The target is shikimate kinase from Ruminococcus.

Target sequence: MHNITLIGMPGSGKTTFGKTLAAGLSYHFIDTDDVIIQTYHKPLMELIDEYGTEGFITLEGKVLQSIYTNQAVISTGGSAVYSDDAMQYLKSTGIVIYLHHQLDVLAQRVGNLVTRGVVCHSGCTTLEDLYEERCPLYEKYADLTVDFTGCSVEQCSEKLLKTVQAYLKEHPNC

Starting design, a minibinder: MTAFERFLSLFSDERERAFLRRQYEFLRRTLSPSFVEEFYREAYEVARGVRDPAARRRVARDLLEALYRALR

The two are predicted to dock like this:
Amino acid sequence: MHNITLIGMPGSGKTTFGKTLAAGLSYHFIDTDDVIIQTYHKPLMELIDEYGTEGFITLEGKVLQSIYTNQAVISTGGSAVYSDDAMQYLKSTGIVIYLHHQLDVLAQRVGNLVTRGVVCHSGCTTLEDLYEERCPLYEKYADLTVDFTGCSVEQCSEKLLKTVQAYLKEHPNC
Amino acid sequence: MTAFERFLSLFSDERERAFLRRQYEFLRRTLSPSFVEEFYREAYEVARGVRDPAARRRVARDLLEALYRALR
């Protein structure tokens, strides 16, 4: 089984670069938020309202562990890394790639999200707090980290594809 | 008057108002005050332009869902 799971902060480009990566590999593209919504037939907002933050993380983890596919790029929500069981499952089906940006770059990209909405986890009040909380988790679960420092959008997509292709070549029995 | 209070004033259904207030309280606990104020200021402007109450509810929920997806 040969899947590519993308993890990273809000603004890291998991969906945007994930779609381009999937096209470059001729892989399917899966957005796990869409899977959650279709499994429960409710928007994420309603699921979070009904189950609370901890309940939603548990529900998300179960959905991630239910994904049975091959040759897919799987874009996860930033909170996926809070479920150890889900992350171990995703690692067992392929590789987990952390899309890394420096905090100042994320802050610039998040400027667009500030006018549209930006996340802090429970107990976090800024993007910096979220970065400090989550980055150790992304690093813990990543099989591979791709650093986008200094990349244009086109350069980021090309870097991600080349990095993934090189990794797959070195690990051919996946 | 906060931007949320202006936004909430566009809705008369008690169940919808209660739902919207729960979302606001969640967002207040997790996002900076200035960000929440800006989000609801923009949400108010978008929603006030929708005259049909059912369509307005859908627009409001779509804006919040987009925010929740972006928080991912």

Every structure and binding outcome described here comes from computation, and none was measured in an experiment.

The first design put valine in place of Phe35, in the binder's third helix. The predicted outcome was a gain of affinity. Phe35 had rested against the target's Val114, and valine kept that contact while also reaching the target's Cys120. Elsewhere, the binder's Arg29 gained a hydrogen bond involving backbone atoms with the target's Thr126. A smaller side chain making more contact suggests that the ring had been too bulky here, and that a compact hydrophobic group let this side of the binder settle closer. This design became the current lead.

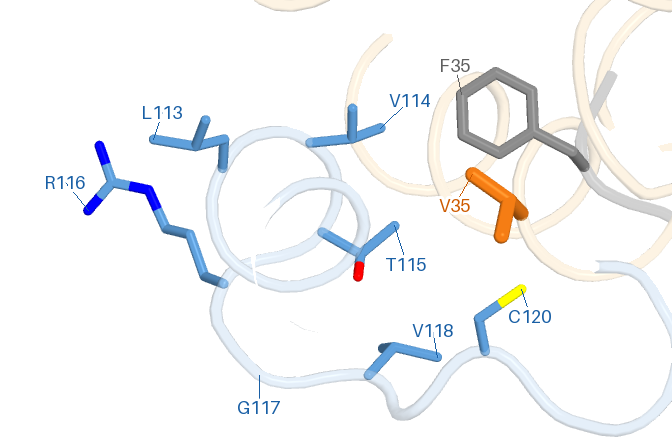
Valine in place of Phe35 near the target's Val114 and Cys120, with the old side chain in gray, the new one in orange and target residues in blue. In every panel, a dashed line is a polar contact in that particular model; the text counts only contacts that most of the models share.

The next design tried leucine in place of Phe19, in the second helix. The modelled interaction with the target suffered badly, and no reliable bound arrangement emerged. In the current lead, Phe19 lay against the target's Met45 and Asp49. Leucine is also hydrophobic, but it lacks the broad, flat face of an aromatic ring, which often pairs well with methionine. Greasiness alone was apparently not enough at this position, and Phe19 stayed.

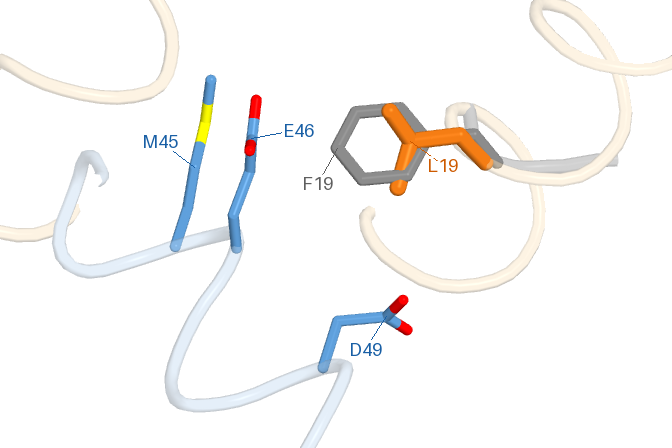
Leucine in place of Phe19, shown with the target's Met45, Glu46 and Asp49.

Two mutations in the fourth helix came together, methionine in place of Arg61 and phenylalanine in place of Leu71. This variant's predicted grip on the target was far looser than before, with no dependable placement of the binder. Arg61 had leaned on the target's Met45 and formed a salt bridge with its Glu46, while Leu71 only grazed the target's Pro10 and Val110. Methionine gave up the charge, and phenylalanine may have needed more room than was available. The damage could not be assigned to either mutation, and both were dropped.

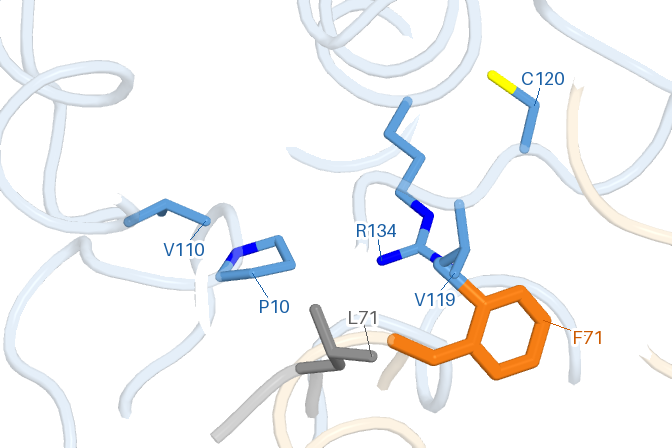
Phenylalanine in place of Leu71, shown with target residues including Pro10 and Val110.

Another design placed glutamate in place of Leu64, also in the fourth helix. The binder bearing it was predicted to engage the target much less tightly than the current lead did, and its position on the target became uncertain. Leu64 had been one of the side chains gathered around the target's Met45. Burying a carboxylate against a nonpolar side chain means stripping away its water without supplying a polar partner, a likely reason for the loss. Leu64 was retained.

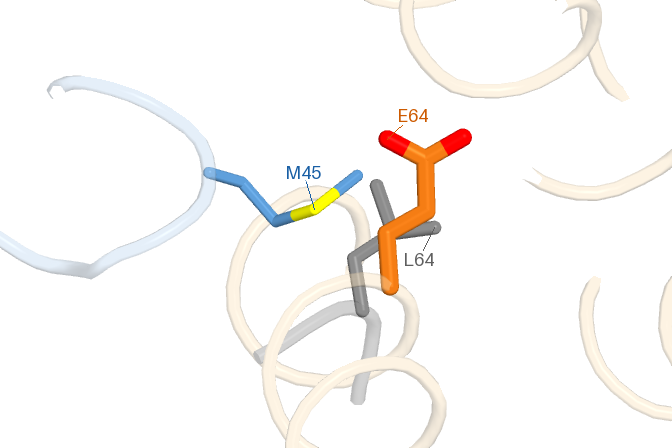
Glutamate in place of Leu64, beside the target's Met45.

Leucine in place of Glu38, in the third helix, was then combined with tyrosine in place of Leu67, in the fourth. In the computed complex this was a strongly affinity-reducing change, leaving no trustworthy binding mode. Glu38 had touched the target's Thr115 and Val118, and Leu67 had sat against its Val114. Tyrosine may have crowded Val114, or leucine may have suited a partly polar site less well than glutamate did. The pair did not distinguish these possibilities, and neither mutation was kept.

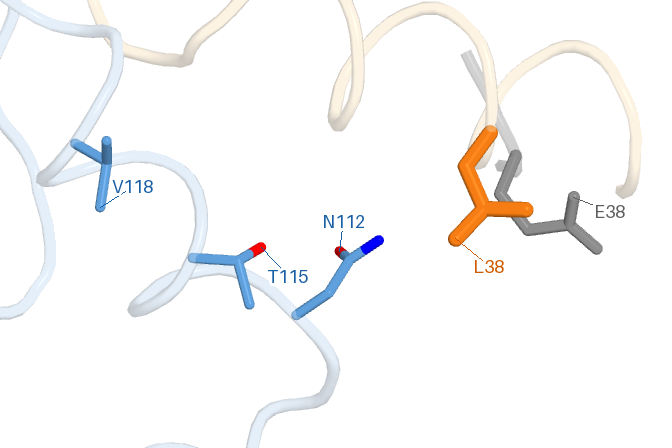
Leucine in place of Glu38, shown with the target's Asn112, Thr115 and Val118.

The following design joined leucine in place of Phe19 with tryptophan in place of Glu65, in the fourth helix. The prediction was a large loss of affinity, without a credible docked structure. Besides touching the target's Pro43 and Leu44, Glu65 had hydrogen-bonded to the backbone of Leu44 and Met45. A carboxylate is well suited to accepting bonds from backbone NH groups, which tryptophan's side chain cannot do. However, leucine at position 19 had already caused such a loss alone, so this design said little about tryptophan. The current lead was unchanged.

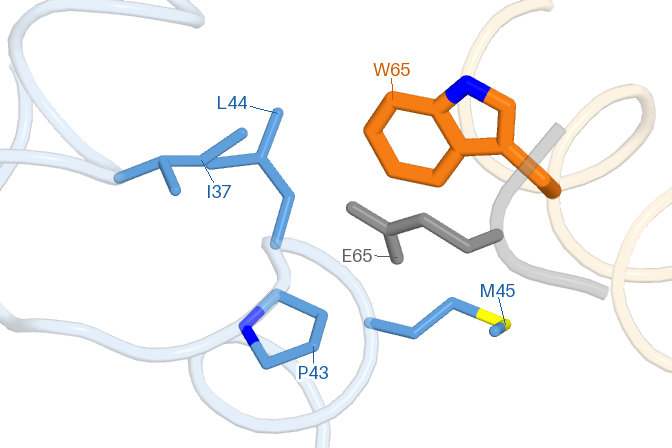
Tryptophan in place of Glu65, shown with the target's Ile37, Pro43, Leu44 and Met45.

Next came arginine in place of Phe26, in the second helix, together with leucine in place of Arg61. The predicted interaction with the target benefited. Arg26 lay against the target's Ile48 as the phenylalanine had, which arginine can do with its hydrocarbon stem while leaving its charge in water. Leu61 kept the contact with the target's Met45 but gave up the salt bridge to Glu46. Nearby, the binder's Glu65 began to press on Met45, and its Gln23 ceased to.

Nonpolar packing around Met45 may have been worth more than the salt bridge, although neither mutation could be credited alone. The bridge was evidently dispensable in this setting, so its removal was not an obvious explanation for the earlier result with Met61 and Phe71. Both mutations joined Val35 in the current lead.

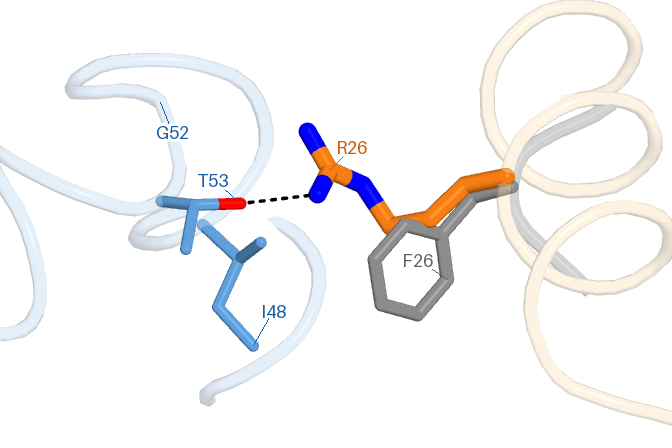
Arginine in place of Phe26, shown with the target's Ile48, Gly52 and Thr53.

A single mutation followed, histidine in place of Gln23, in the second helix. The variant's modelled grip was much looser than before. Gln23 had formed a hydrogen bond with the target's Asp49, whereas histidine lost that bond and lay against the target's Met45. Histidine can donate hydrogen bonds, but its rigid ring probably could not present a donor where the flexible glutamine had. The added packing did not compensate, and Gln23 remained.

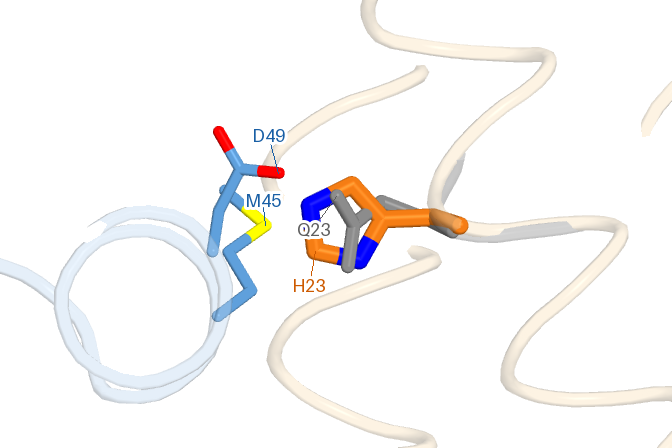
Histidine in place of Gln23, shown with the target's Met45 and Asp49.

The next design carried glycine in place of Ala3, in the first helix, and valine in place of Thr30, in the second. This binder was expected to engage the target more tightly than the current lead did. Position 3 had no consistent contact with the target as either residue. Thr30 had only brushed the target's Thr126 and Leu127, while Val30 settled properly against Thr126. Valine has nearly the shape of threonine, with a methyl group where the hydroxyl was, so it offers more nonpolar surface without much added bulk. That made Val30 the more plausible source of the gain, though it was not tested alone. Both mutations were carried into the current lead.

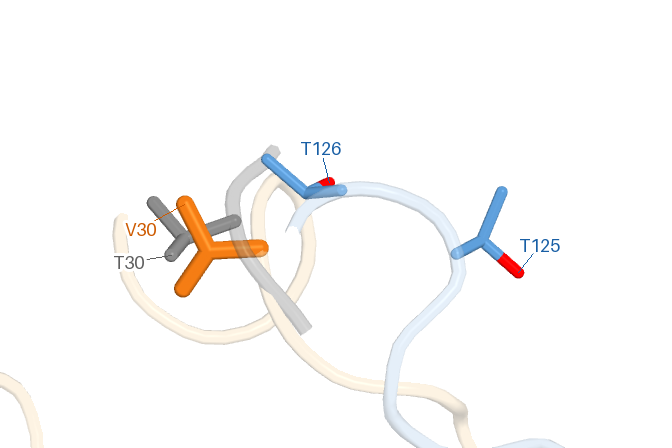
Valine in place of Thr30, beside the target's Thr125 and Thr126.

Asparagine was then tried in place of Arg69, in the fourth helix. For the modelled complex this was a sharply affinity-reducing change, and the binder found no convincing position. Arg69 had formed salt bridges with the target's Asp31 and Asp34 and had also lain along its Ile37 and Leu44. Arginine suits such a site because it carries a positive charge at the end of a long, partly nonpolar arm. Asparagine is short and neutral and presumably could do neither job, so Arg69 stayed.

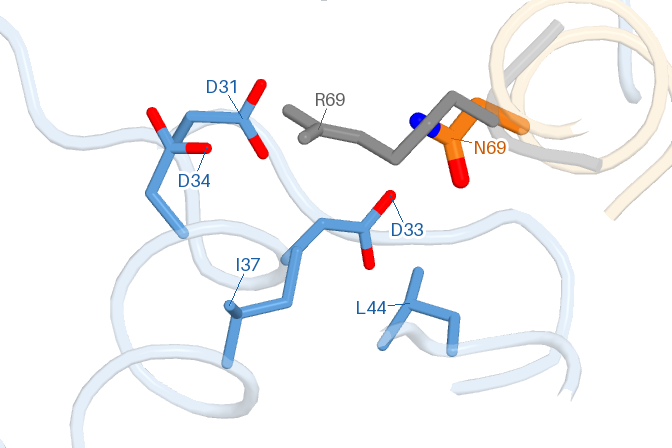
Asparagine in place of Arg69, shown with the target's Asp31, Asp33, Asp34, Ile37 and Leu44.

Leucine in place of Phe19 returned, now with tyrosine in place of Glu42, in the third helix. The predicted outcome was a large drop in affinity. This time the complex could be inspected: where Phe19 had covered the target's Met45, Glu46 and Asp49, leucine reached only Asp49. The binder's Gln23 left Asp49 to touch Met45 and bond to its backbone. The binder's Glu65 lost its packing on Met45, and its Arg72 lost contact with the target's Leu44.

Position 42 stayed marginal, trading faint contact with the target's Thr115 and Arg116 for faint contact with Val114. Given the earlier result with leucine alone, the missing ring was the likelier cause, and it may have been helping to hold neighboring contacts in register. Both mutations were discarded.

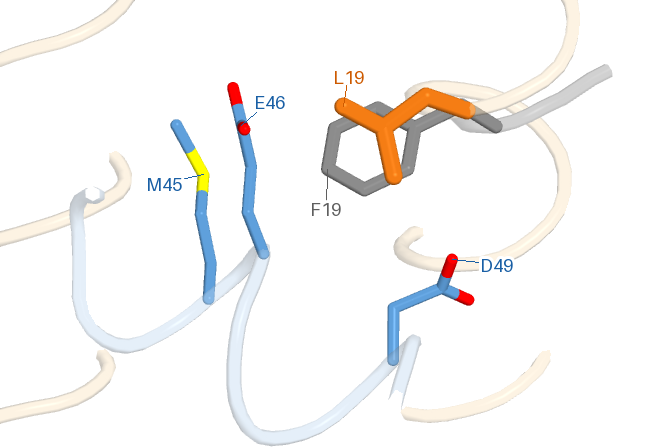
Leucine in place of Phe19, near the target's Met45, Glu46 and Asp49.

Another design used arginine in place of Glu65. The computed interaction suffered severely, and no well-defined complex was obtained. Glu65 had been nestled against the target's Pro43, Leu44 and Met45, bonding to the backbone of the latter two at the start of a helix. Backbone NH groups are exposed at such helix ends and favor a negatively charged acceptor. Arginine brings donors and a positive charge, so it probably opposed the very site that glutamate satisfied. Glu65 was kept.

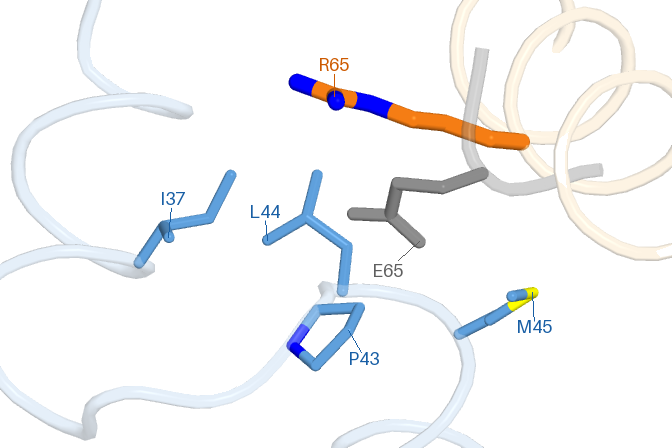
Arginine in place of Glu65, shown with the target's Ile37, Pro43, Leu44 and Met45.

Methionine in place of Glu42 was paired with methionine in place of Leu64. The variant's predicted grip was looser than before. Met42 merely skimmed the target's Val114, much as the glutamate had skimmed Thr115 and Arg116. Met64 still met the target's Met45, but the binder's Glu65 no longer packed against that residue. Flexible methionine may have supported this cluster less well than leucine, though the contacts did not settle which mutation was responsible. The loss was milder than with glutamate at position 64, consistent with a preference for a nonpolar side chain there. The current lead stood.

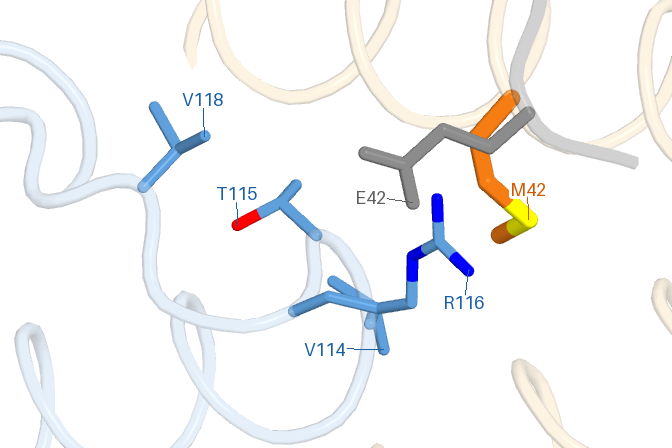
Methionine in place of Glu42, shown with the target's Val114, Thr115, Arg116 and Val118.

The next design combined glutamate in place of Gln23 with arginine in place of Glu65. This binder was predicted to engage the target far less tightly than the current lead did, and could not be placed with any assurance. Glutamate would set a negative charge beside the target's Asp49, where glutamine had offered a hydrogen bond donor. That looked unfavorable, but Arg65 alone had already produced a comparable loss, so the cost of Glu23 remained unknown. Neither mutation was adopted.

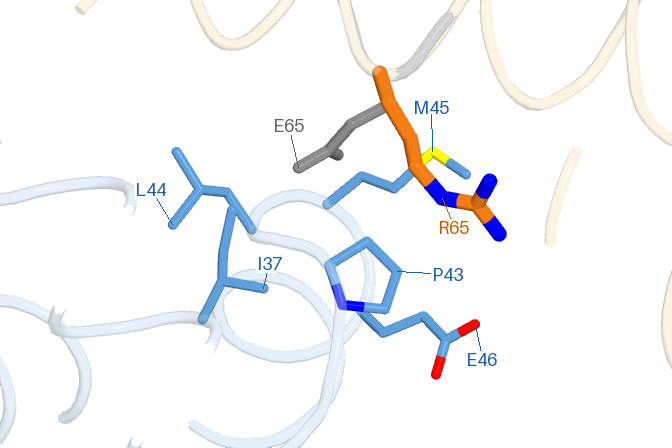
Arginine in place of Glu65, with the variant laid onto the earlier design's pose near the target's Pro43, Leu44, Met45 and Glu46.

A further design put asparagine in place of Gln23. In the predicted complex this was an affinity-reducing change. The hydrogen bond to the target's Asp49 disappeared, and Asn23 made only glancing contact with its Met45. Asparagine has the same amide as glutamine on an arm one carbon shorter, so the result pointed to reach as well as chemistry. Like histidine, it failed to keep the bond to Asp49, and Gln23 was retained.

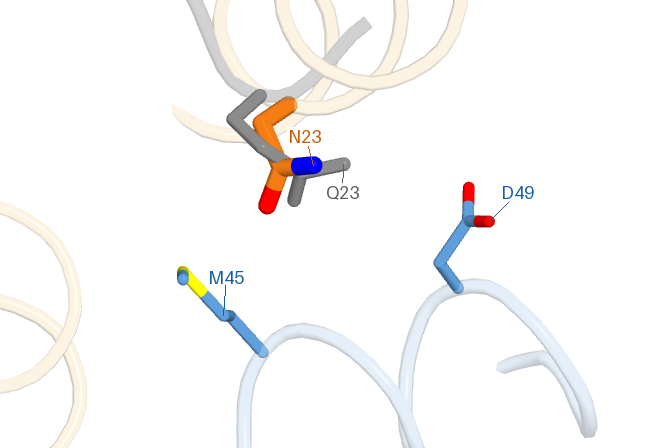
Asparagine in place of Gln23, beside the target's Met45 and Asp49.

The best design overall was therefore the one carrying Gly3, Arg26, Val30, Val35 and Leu61. It was predicted to bind far better than the starting design, and its interface was modelled with confidence.

Final design: MTGFERFLSLFSDERERAFLRRQYERLRRVLSPSVVEEFYREAYEVARGVRDPAARRRVALDLLEALYRALR

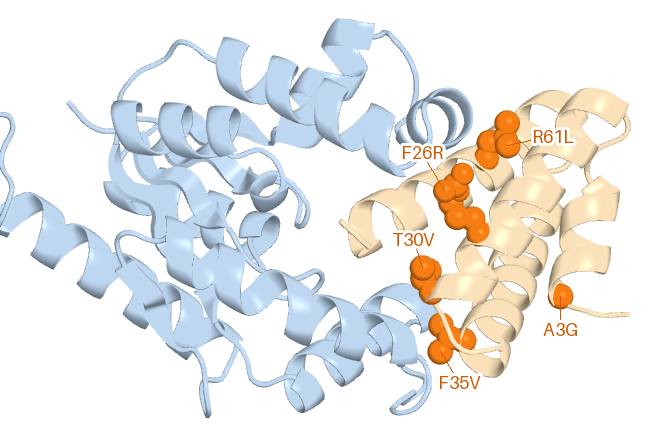
The whole final complex, with the target in pale blue, the binder in pale orange and the side chains that differ from the start as orange spheres.

Taken together, the predictions favored a binder that surrounded the target's Met45 with nonpolar side chains: an aromatic ring at binder position 19, leucine at 64, and leucine at 61 as tested alongside Arg26. Precise polar contacts framed that cluster, with glutamate at 65 for the backbone of the target's Leu44 and Met45, glutamine at 23 to reach its Asp49, and arginine at 69 for its Asp31 and Asp34. The binder's Arg22, Tyr68 and Arg72 were never varied, but in the final model they met the target's Asp49, its Met45 and Ile48, and its Asp33 and Glu60, respectively.

Toward the target's Val114, Cys120 and Thr126, the predictions favored compact hydrophobic residues, namely valine at binder position 35 and probably at 30. They argued against leucine at 19, a negative charge at 64, a positive charge at 65, a short neutral side chain at 69, and replacements at 23 that could not keep the bond to the target's Asp49.